# Swapping residues in an antibody against a DUF3775 domain-containing protein

The target, a DUF3775 domain-containing protein from Hyphomicrobiales: MLTLDPGKVCRIVARARALDTGRPENFPEDRARRELLEIIRTLNEREQVELVALCWVGRRTYAPEEWEEALSEARAAHSERTAEYLAGLPLLADCLEGGLARFGQGCSGFEDGNL

The starting antibody Fv, numbered sequentially along each chain: VH: QVQLVQSGAEVKKPGSSVKVSCKASGYGAILYSAHWVRQAPGQGLEWIGYINVPMGLIEYNQKFKDKATITADESTNTAYMELSSLRSEDTAVYYCARRLVKGAYWGQGTLVTVSS VL: DIQMTQSPSTLSASVGDRVTITCSASSSVTDLHWYQQKPGKAPKLLIYTATNLASGVPARFSGSGSGTEFTLTISSLQPDDFATYYCHQPDGVIWTFGQGTKVEVK

Here is the predicted structure of the unmutated complex.
Amino acid sequence: MLTLDPGKVCRIVARARALDTGRPENFPEDRARRELLEIIRTLNEREQVELVALCWVGRRTYAPEEWEEALSEARAAHSERTAEYLAGLPLLADCLEGGLARFGQGCSGFEDGNL
Amino acid sequence: QVQLVQSGAEVKKPGSSVKVSCKASGYGAILYSAHWVRQAPGQGLEWIGYINVPMGLIEYNQKFKDKATITADESTNTAYMELSSLRSEDTAVYYCARRLVKGAYWGQGTLVTVSS
Amino acid sequence: DIQMTQSPSTLSASVGDRVTITCSASSSVTDLHWYQQKPGKAPKLLIYTATNLASGVPARFSGSGSGTEFTLTISSLQPDDFATYYCHQPDGVIWTFGQGTKVEVK
Repeated sequence: MLTLDPGKVCRIVARARALDTGRPENFPEDRARRELLEIIRTLNEREQVELVALCWVGRRTYAPEEWEEALSEARAAHSERTAEYLAGLPLLADCLEGGLARFGQGCSGFEDGNL
Repeated sequence: QVQLVQSGAEVKKPGSSVKVSCKASGYGAILYSAHWVRQAPGQGLEWIGYINVPMGLIEYNQKFKDKATITADESTNTAYMELSSLRSEDTAVYYCARRLVKGAYWGQGTLVTVSS
Repeated sequence: DIQMTQSPSTLSASVGDRVTITCSASSSVTDLHWYQQKPGKAPKLLIYTATNLASGVPARFSGSGSGTEFTLTISSLQPDDFATYYCHQPDGVIWTFGQGTKVEVK
């Protein structure tokens, strides 16, 4: 069902977490958002579509049983602006972790910052 | 089972406007996107436009770009389509529909009649 | 936009006839649905993704085709089958429909 590498998701969670916790003293908010955007842009279309669907499951727009419906809608709406949508989501980290949890996965086994 | 329930029939005078609603209801229902389709009397199905609520994406058939305005309210699971500057030619049944992997799911339709 | 051309526009047939309706796309599509519509009713799904029979639809209905050419077949027309039929292309965010085929009593 979910085919996206949890390690890739968790690396994105780590970067998004910094934005969600406010302004780090060492990091302007607009730079951090641009870095997150660039990381998401390294993903192929399938991976970006799956991230969107995972966020929608995590924020409970879709149930986990509706995963194929979420993918279908995210794929239909996908464009060059998908990465900007993801990077601009409030609480992206919480949405992605929530989505992983609904598939029985989590980020507790991954160290941040390595990628 | 998710259902799309549309607002009731409307009779309007030329030059006025109408706002049709489409509400997702039933177990587990959340309205995250909607398509709007019209069918004039004796005519075929004609796509009007689409909204994706989470992404804030709205697309229109160019024919209807100056006629229809599509919006949604996430808190009430309701999509709306407003038709402006109504003419007799706008008399039609208006459907909302939801894309599914296995086809599409349709509302019951809303008849809008424009007459003097 | 992908244009959908449906043929014929009107078809006169008798109960028991084999009915064939075609739908051509201006470019290749990965998804194509067929609907039946009766007066005063919303479209009813018959076939999804070109070939799959929807739940509760009689086995006399079948779909075939891929790419740009698609066919709906009714193997032995029944009185309940006099209706209008539409093909539907749902790829991306823009939907297109064939213009419809009215199947009427001969």

All structures and binding changes described here were predicted by a computer model, not measured.

## Round 1: heavy Val101Asn

If heavy Val101Asn were made, binding would probably be severely compromised. In CDR-H3, the valine had rested against the target's Glu68 and Glu69 and formed a backbone hydrogen bond to Glu69. The asparagine variant could not be placed reliably, so its contacts were unknown. A nonpolar side chain may suit the carbon stems of these glutamates better. The starting design remained the baseline.

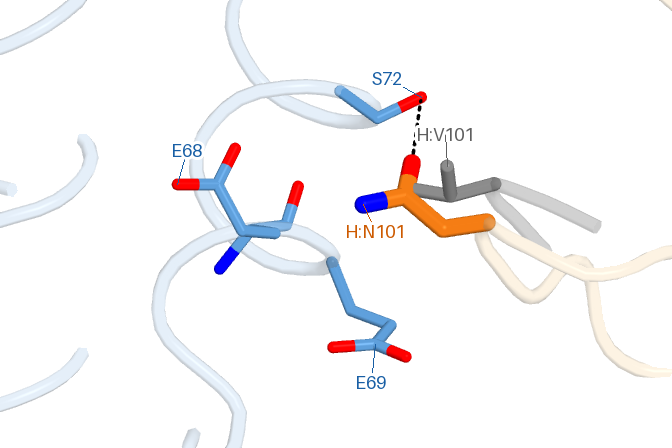
Heavy Val101Asn near target Glu68, Glu69 and Ser72, with the old side chain gray, the new one orange and target residues blue. Dashes in these pictures mark polar contacts in a single prediction; some don't hold up in repeat predictions, and the text doesn't count them.

## Round 2: heavy Tyr50His

Under heavy Tyr50His, predicted affinity fell steeply. The CDR-H2 tyrosine had hydrogen-bonded to Glu73 on a target helix. Histidine is shorter and might not reach as far, but the model found no trustworthy arrangement in which to check this. The tyrosine stayed.

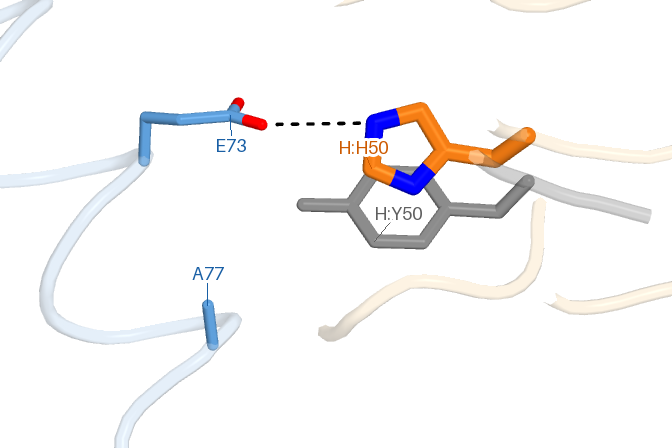
Heavy Tyr50His near target Glu73 and Ala77.

## Round 3: heavy Tyr32Phe + light Gly92Asp

What heavy Tyr32Phe + light Gly92Asp did to modelled binding was weaken it greatly. In CDR-H1, the tyrosine had lain against the target's Thr61, Tyr62 and Glu73. Phenylalanine, which lacks the hydroxyl, kept the first two but traded Glu73 for Trp56.

In CDR-L3, the glycine had grazed target Ala76, whereas aspartate made no lasting contact, and neighboring light Val93 lost its hold on target Ala77. Either swap could have been responsible, and both were discarded.

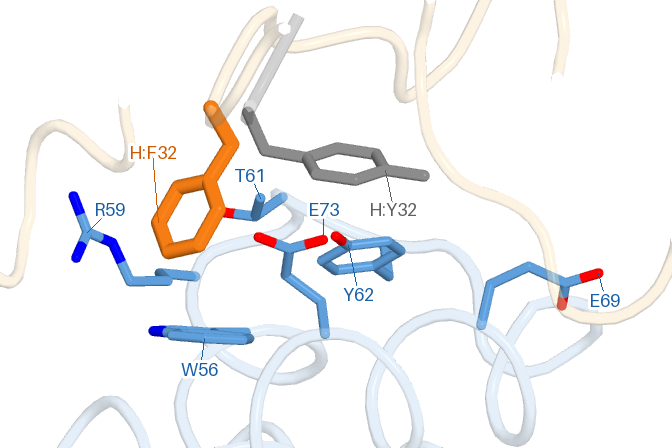
Heavy Tyr32Phe near target Trp56, Thr61, Tyr62 and Glu73.

## Round 4: heavy Ile30Thr + light Asp31Tyr

According to the structural model, heavy Ile30Thr + light Asp31Tyr increased binding. In CDR-H1, threonine leaned on the target's Thr61 just as isoleucine had. Light position 31, in CDR-L1, had no stable target contact with either side chain. Elsewhere, heavy Tyr50 gained packing against target Glu73.

Removing a negative charge might help against such an acidic surface, but the contacts explained little, and neither swap could be credited alone. The pair entered the baseline.

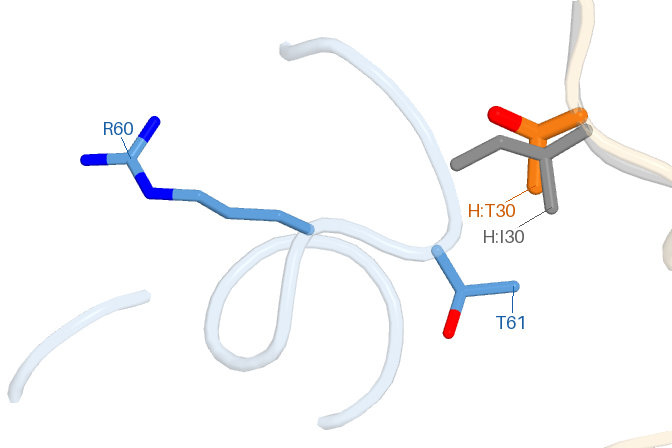
Heavy Ile30Thr near target Arg60 and Thr61.

## Round 5: heavy Ser33Pro

With heavy Ser33Pro, binding would probably be badly impaired. The CDR-H1 serine had hydrogen-bonded to target Glu73, while proline, which has no hydrogen to donate, only pressed against it. Heavy Pro54 gained a backbone hydrogen bond to target Tyr85, and heavy Arg99 came away from target Ala76. Depriving the glutamate of a partner was a likely cost, though proline may also have strained the loop. Serine was kept.

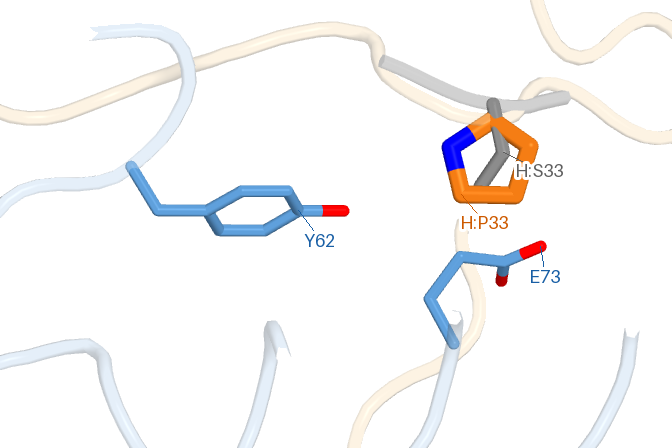
Heavy Ser33Pro near target Tyr62 and Glu73.

## Round 6: heavy Tyr32Arg

Under heavy Tyr32Arg, predicted affinity went up. Arginine preserved the tyrosine's packing on the target loop residues Thr61 and Tyr62. It added a hydrogen bond to the backbone of Thr61 and a salt bridge with Glu66, although heavy Tyr50 gave up its packing on target Glu73.

Arginine's long stem can stand in for a ring while its charged tip finds polar partners, which plausibly explained the gain. This variant became the baseline.

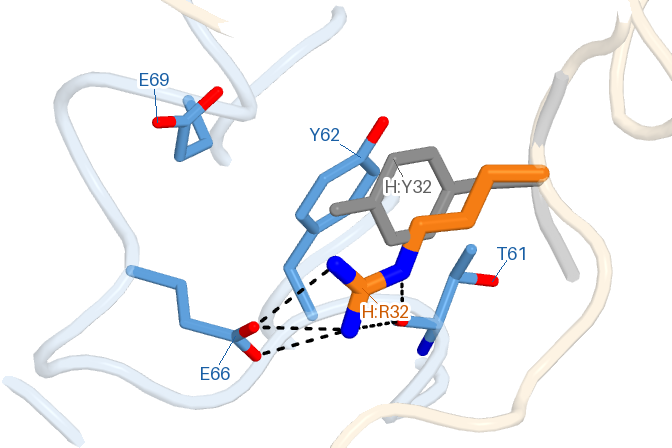
Heavy Tyr32Arg near target Thr61, Tyr62, Glu66 and Glu69.

## Round 7: heavy Tyr50Arg

The effect of heavy Tyr50Arg was to weaken computed binding. Arginine hydrogen-bonded to the backbone of target Ala76 in place of the tyrosine's bond to Glu73. Heavy Asn52 picked up a bond to Glu73, and heavy Leu57 replaced light Val93 against target Ala77. A positive charge thus did not guarantee pairing with a nearby glutamate. Tyrosine, which seemed to fit the space better than arginine or histidine, was retained.

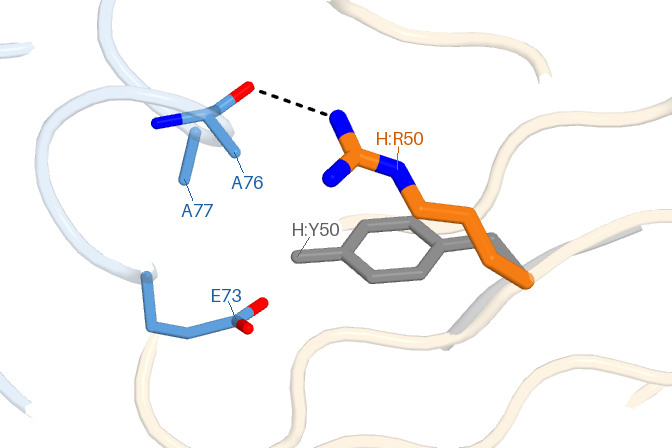
Heavy Tyr50Arg near target Glu73, Ala76 and Ala77.

## Round 8: heavy Tyr27Lys

According to the model, heavy Tyr27Lys left binding essentially unaffected. The CDR-H1 tyrosine had hydrogen-bonded to Glu65 in the target's loop, and lysine found no lasting partner. That bond may have been worth little, or the added charge may have offset its loss. The baseline did not change.

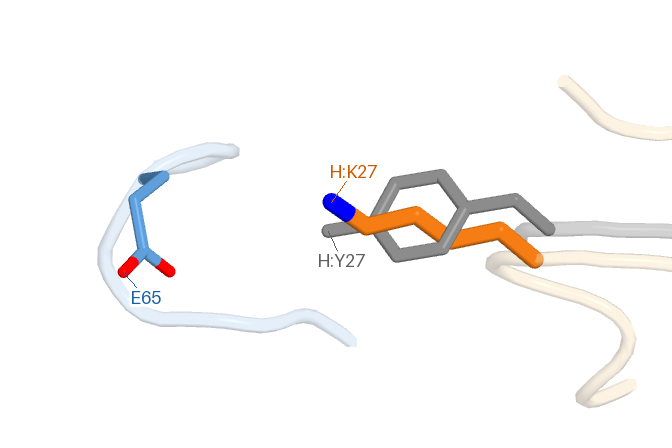
Heavy Tyr27Lys near target Glu65.

## Round 9: heavy Val101Gln

If heavy Val101Gln were made, binding would probably suffer. Glutamine only brushed the target's Glu68, Glu69 and Ser72, without the valine's packing or backbone hydrogen bond. New salt bridges, from heavy Arg32 to target Glu69 and from heavy Arg99 to target Glu73, did not compensate. Both amides had now fared worse than valine, suggesting that a compact nonpolar group seats this loop best. Valine stayed.

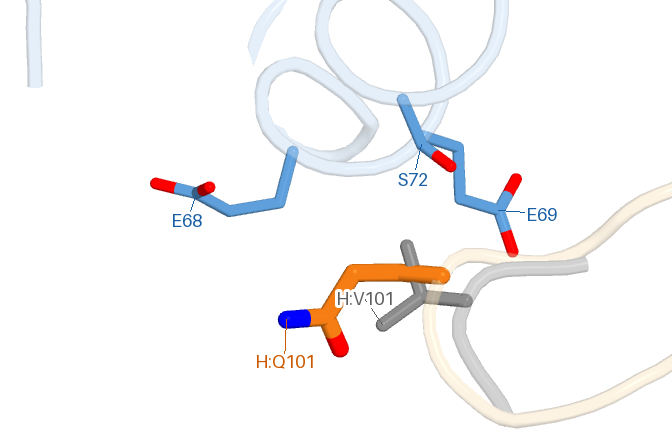
Heavy Val101Gln near target Glu68, Glu69 and Ser72.

## Round 10: heavy Pro54Glu + heavy Leu100Asp

Under heavy Pro54Glu + heavy Leu100Asp, expected affinity went down. In CDR-H2, glutamate kept the proline's contact with target Trp56, added packing and a hydrogen bond at Thr61, and formed a salt bridge with Arg59. In CDR-H3, aspartate put a negative charge beside target Glu69, where leucine had packed.

Heavy Val101 lost its backbone bond to Glu69 and heavy Thr30 left Thr61, while heavy Arg99 gained packing on target Ser72. Repulsion may have outweighed the new contacts, but the swaps were not tested separately. Neither was kept.

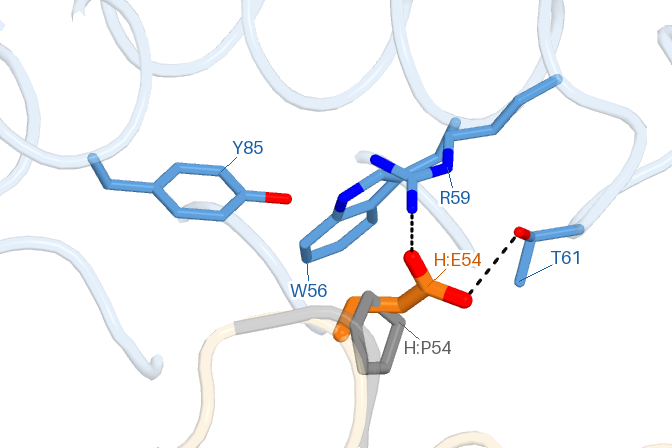
Heavy Pro54Glu near target Trp56, Arg59, Thr61 and Tyr85.

## Round 11: heavy Arg99Gln + heavy Leu100Ser

What heavy Arg99Gln + heavy Leu100Ser did to predicted binding was reduce it. The CDR-H3 arginine had hydrogen-bonded to target Ser72, whereas glutamine merely skimmed Glu69. Serine exchanged the leucine's packing on Glu69 for a hydrogen bond.

Heavy Asn52 gained a bond to target Glu73, and heavy Leu57 took over from heavy Met55 at target Ala77. The loss of positive charge, of nonpolar contact or of both could have mattered. The baseline stood.

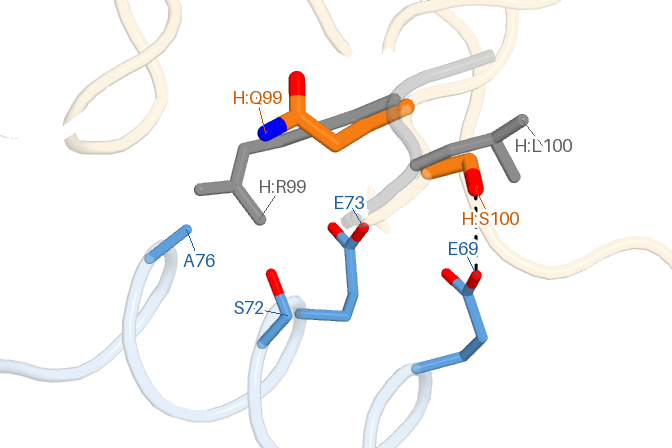
Heavy Arg99Gln + heavy Leu100Ser near target Glu69, Ser72, Glu73 and Ala76.

## Round 12: heavy Arg32Leu + heavy Leu100Phe

In the structural model, heavy Arg32Leu + heavy Leu100Phe decreased binding sharply. Leucine at 32 nestled against the target's Trp56, Thr61 and Tyr62 but could form neither the bond to Thr61's backbone nor the salt bridge with Glu66. Phenylalanine at 100 still lay on target Glu69, and heavy Leu57 gained contact with target Ala77. The lost polar links were the visible suspect, though the bulkier ring could have contributed. Both swaps were dropped.

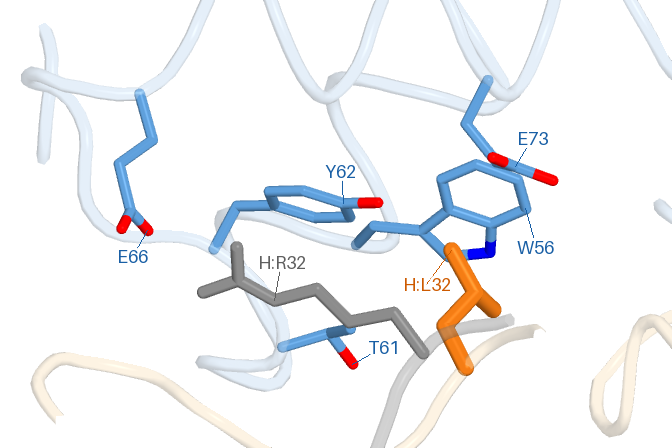
Heavy Arg32Leu near target Trp56, Thr61, Tyr62 and Glu66.

## Round 13: light Leu32Phe

Were light Leu32Phe made, binding would probably be about the same. Neither side chain at this CDR-L1 position engaged the target consistently, so the larger ring apparently had nothing to offer. The baseline kept its leucine.

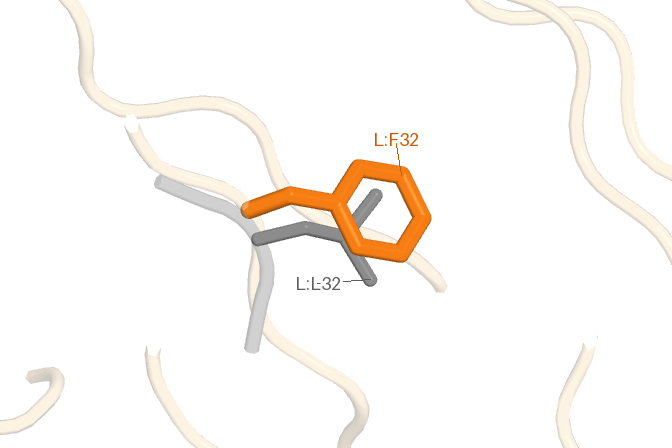
Light Leu32Phe, with no target residue close enough to draw.

## Round 14: heavy Ser33Lys + heavy Asn52Trp

Under heavy Ser33Lys + heavy Asn52Trp, computed affinity plunged. The serine had hydrogen-bonded to target Glu73, and the CDR-H2 asparagine had lightly touched Trp56, Glu73 and Ala77. The variant yielded no dependable complex. Two much larger side chains may have overcrowded the space around Glu73, but the blame could not be divided. Neither was adopted.

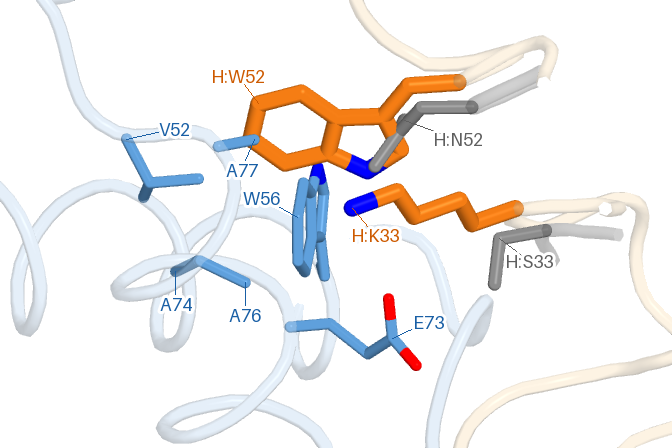
Heavy Ser33Lys + heavy Asn52Trp near target Trp56, Glu73, Ala76 and Ala77.

## Round 15: heavy Ala34Ile + light Tyr31Asn

What heavy Ala34Ile + light Tyr31Asn did to modelled binding was leave it much as it was. Neither position, in CDR-H1 and CDR-L1 respectively, held the target before or after. Heavy Tyr50 lost its hydrogen bond to target Glu73 without evident cost, hinting that the tyrosine's value lay partly in its shape. The baseline was unchanged.

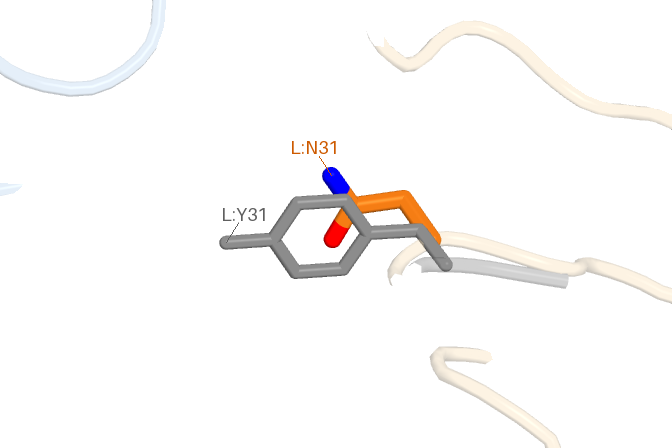
Light Tyr31Asn, with no target residue near enough to show.

## Round 16: light Thr51Ser

According to the model, light Thr51Ser made no appreciable difference to binding. This CDR-L2 position had no persistent target contact either way, so trimming a methyl group presumably went unnoticed at the interface. Threonine remained.

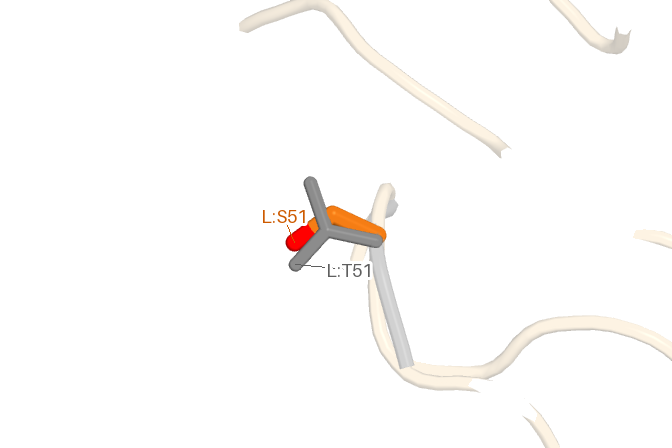
Light Thr51Ser, with no target residue within drawing range.

## Round 17: heavy Arg32Phe

If heavy Arg32Phe were made, binding would probably be compromised. Phenylalanine kept only the packing on target Thr61, losing the bond to its backbone, the contact with Tyr62 and the salt bridge with Glu66. Heavy Leu57 gained contact with target Ala77. Made alone, this swap supported the inference that position 32 benefits from a charged, hydrogen-bonding tip. Arginine stayed.

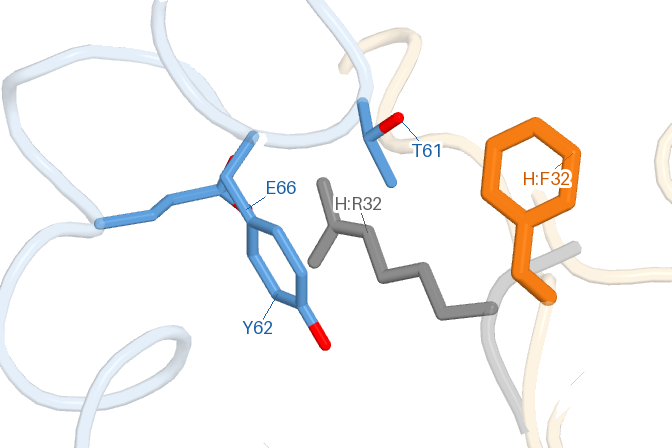
Heavy Arg32Phe near target Thr61, Tyr62 and Glu66.

## The final design

The best design, from round 6, carried heavy Ile30Thr + heavy Tyr32Arg + light Asp31Tyr. It was predicted to bind far better than the start, with a confidently modelled interface.

Its sequence: VH: QVQLVQSGAEVKKPGSSVKVSCKASGYGATLRSAHWVRQAPGQGLEWIGYINVPMGLIEYNQKFKDKATITADESTNTAYMELSSLRSEDTAVYYCARRLVKGAYWGQGTLVTVSS VL: DIQMTQSPSTLSASVGDRVTITCSASSSVTYLHWYQQKPGKAPKLLIYTATNLASGVPARFSGSGSGTEFTLTISSLQPDDFATYYCHQPDGVIWTFGQGTKVEVK

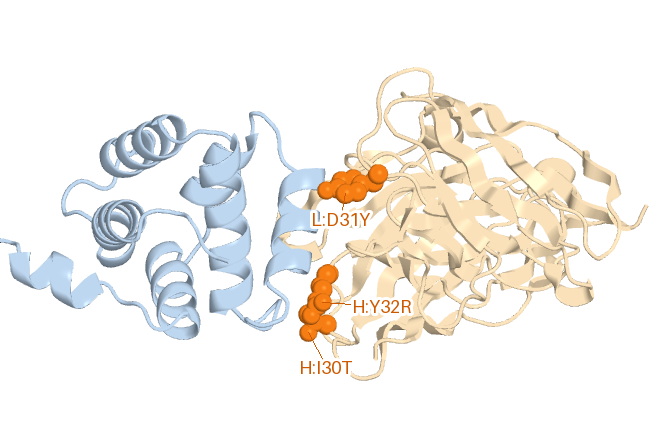
The whole final complex, with the target pale blue, the binder pale orange and side chains that differ from the start as orange spheres.

## What the predictions favored

The heavy chain carried most of the interface, against a largely acidic surface. The clearest preference was for arginine at heavy 32, packing on the target's Thr61 and Tyr62 while pairing with Glu66. Near target Glu73, the predictions favored a small hydrogen-bond donor at heavy 33 and tyrosine at heavy 50. At target Glu68 and Glu69, they favored compact, nonpolar valine at heavy 101. Heavy Arg99 and Leu100 also looked worth keeping, though they were changed only in paired swaps.

Heavy Pro54 and Met55 supplied nonpolar contact across the target's Trp56, Ala77 and Tyr85, supported by light Val93 on Ala77 and heavy Thr30 on Thr61. Heavy 27 tolerated lysine, and the later light-chain swaps away from the interface changed little.

The predictions argued against purely nonpolar side chains at heavy 32, proline at heavy 33 and amides at heavy 101. More tentatively, they disfavored extra bulk around target Glu73 and negative charge beside target Glu69. Positive charge was no general remedy, and helped only where it added a salt bridge while preserving the existing packing.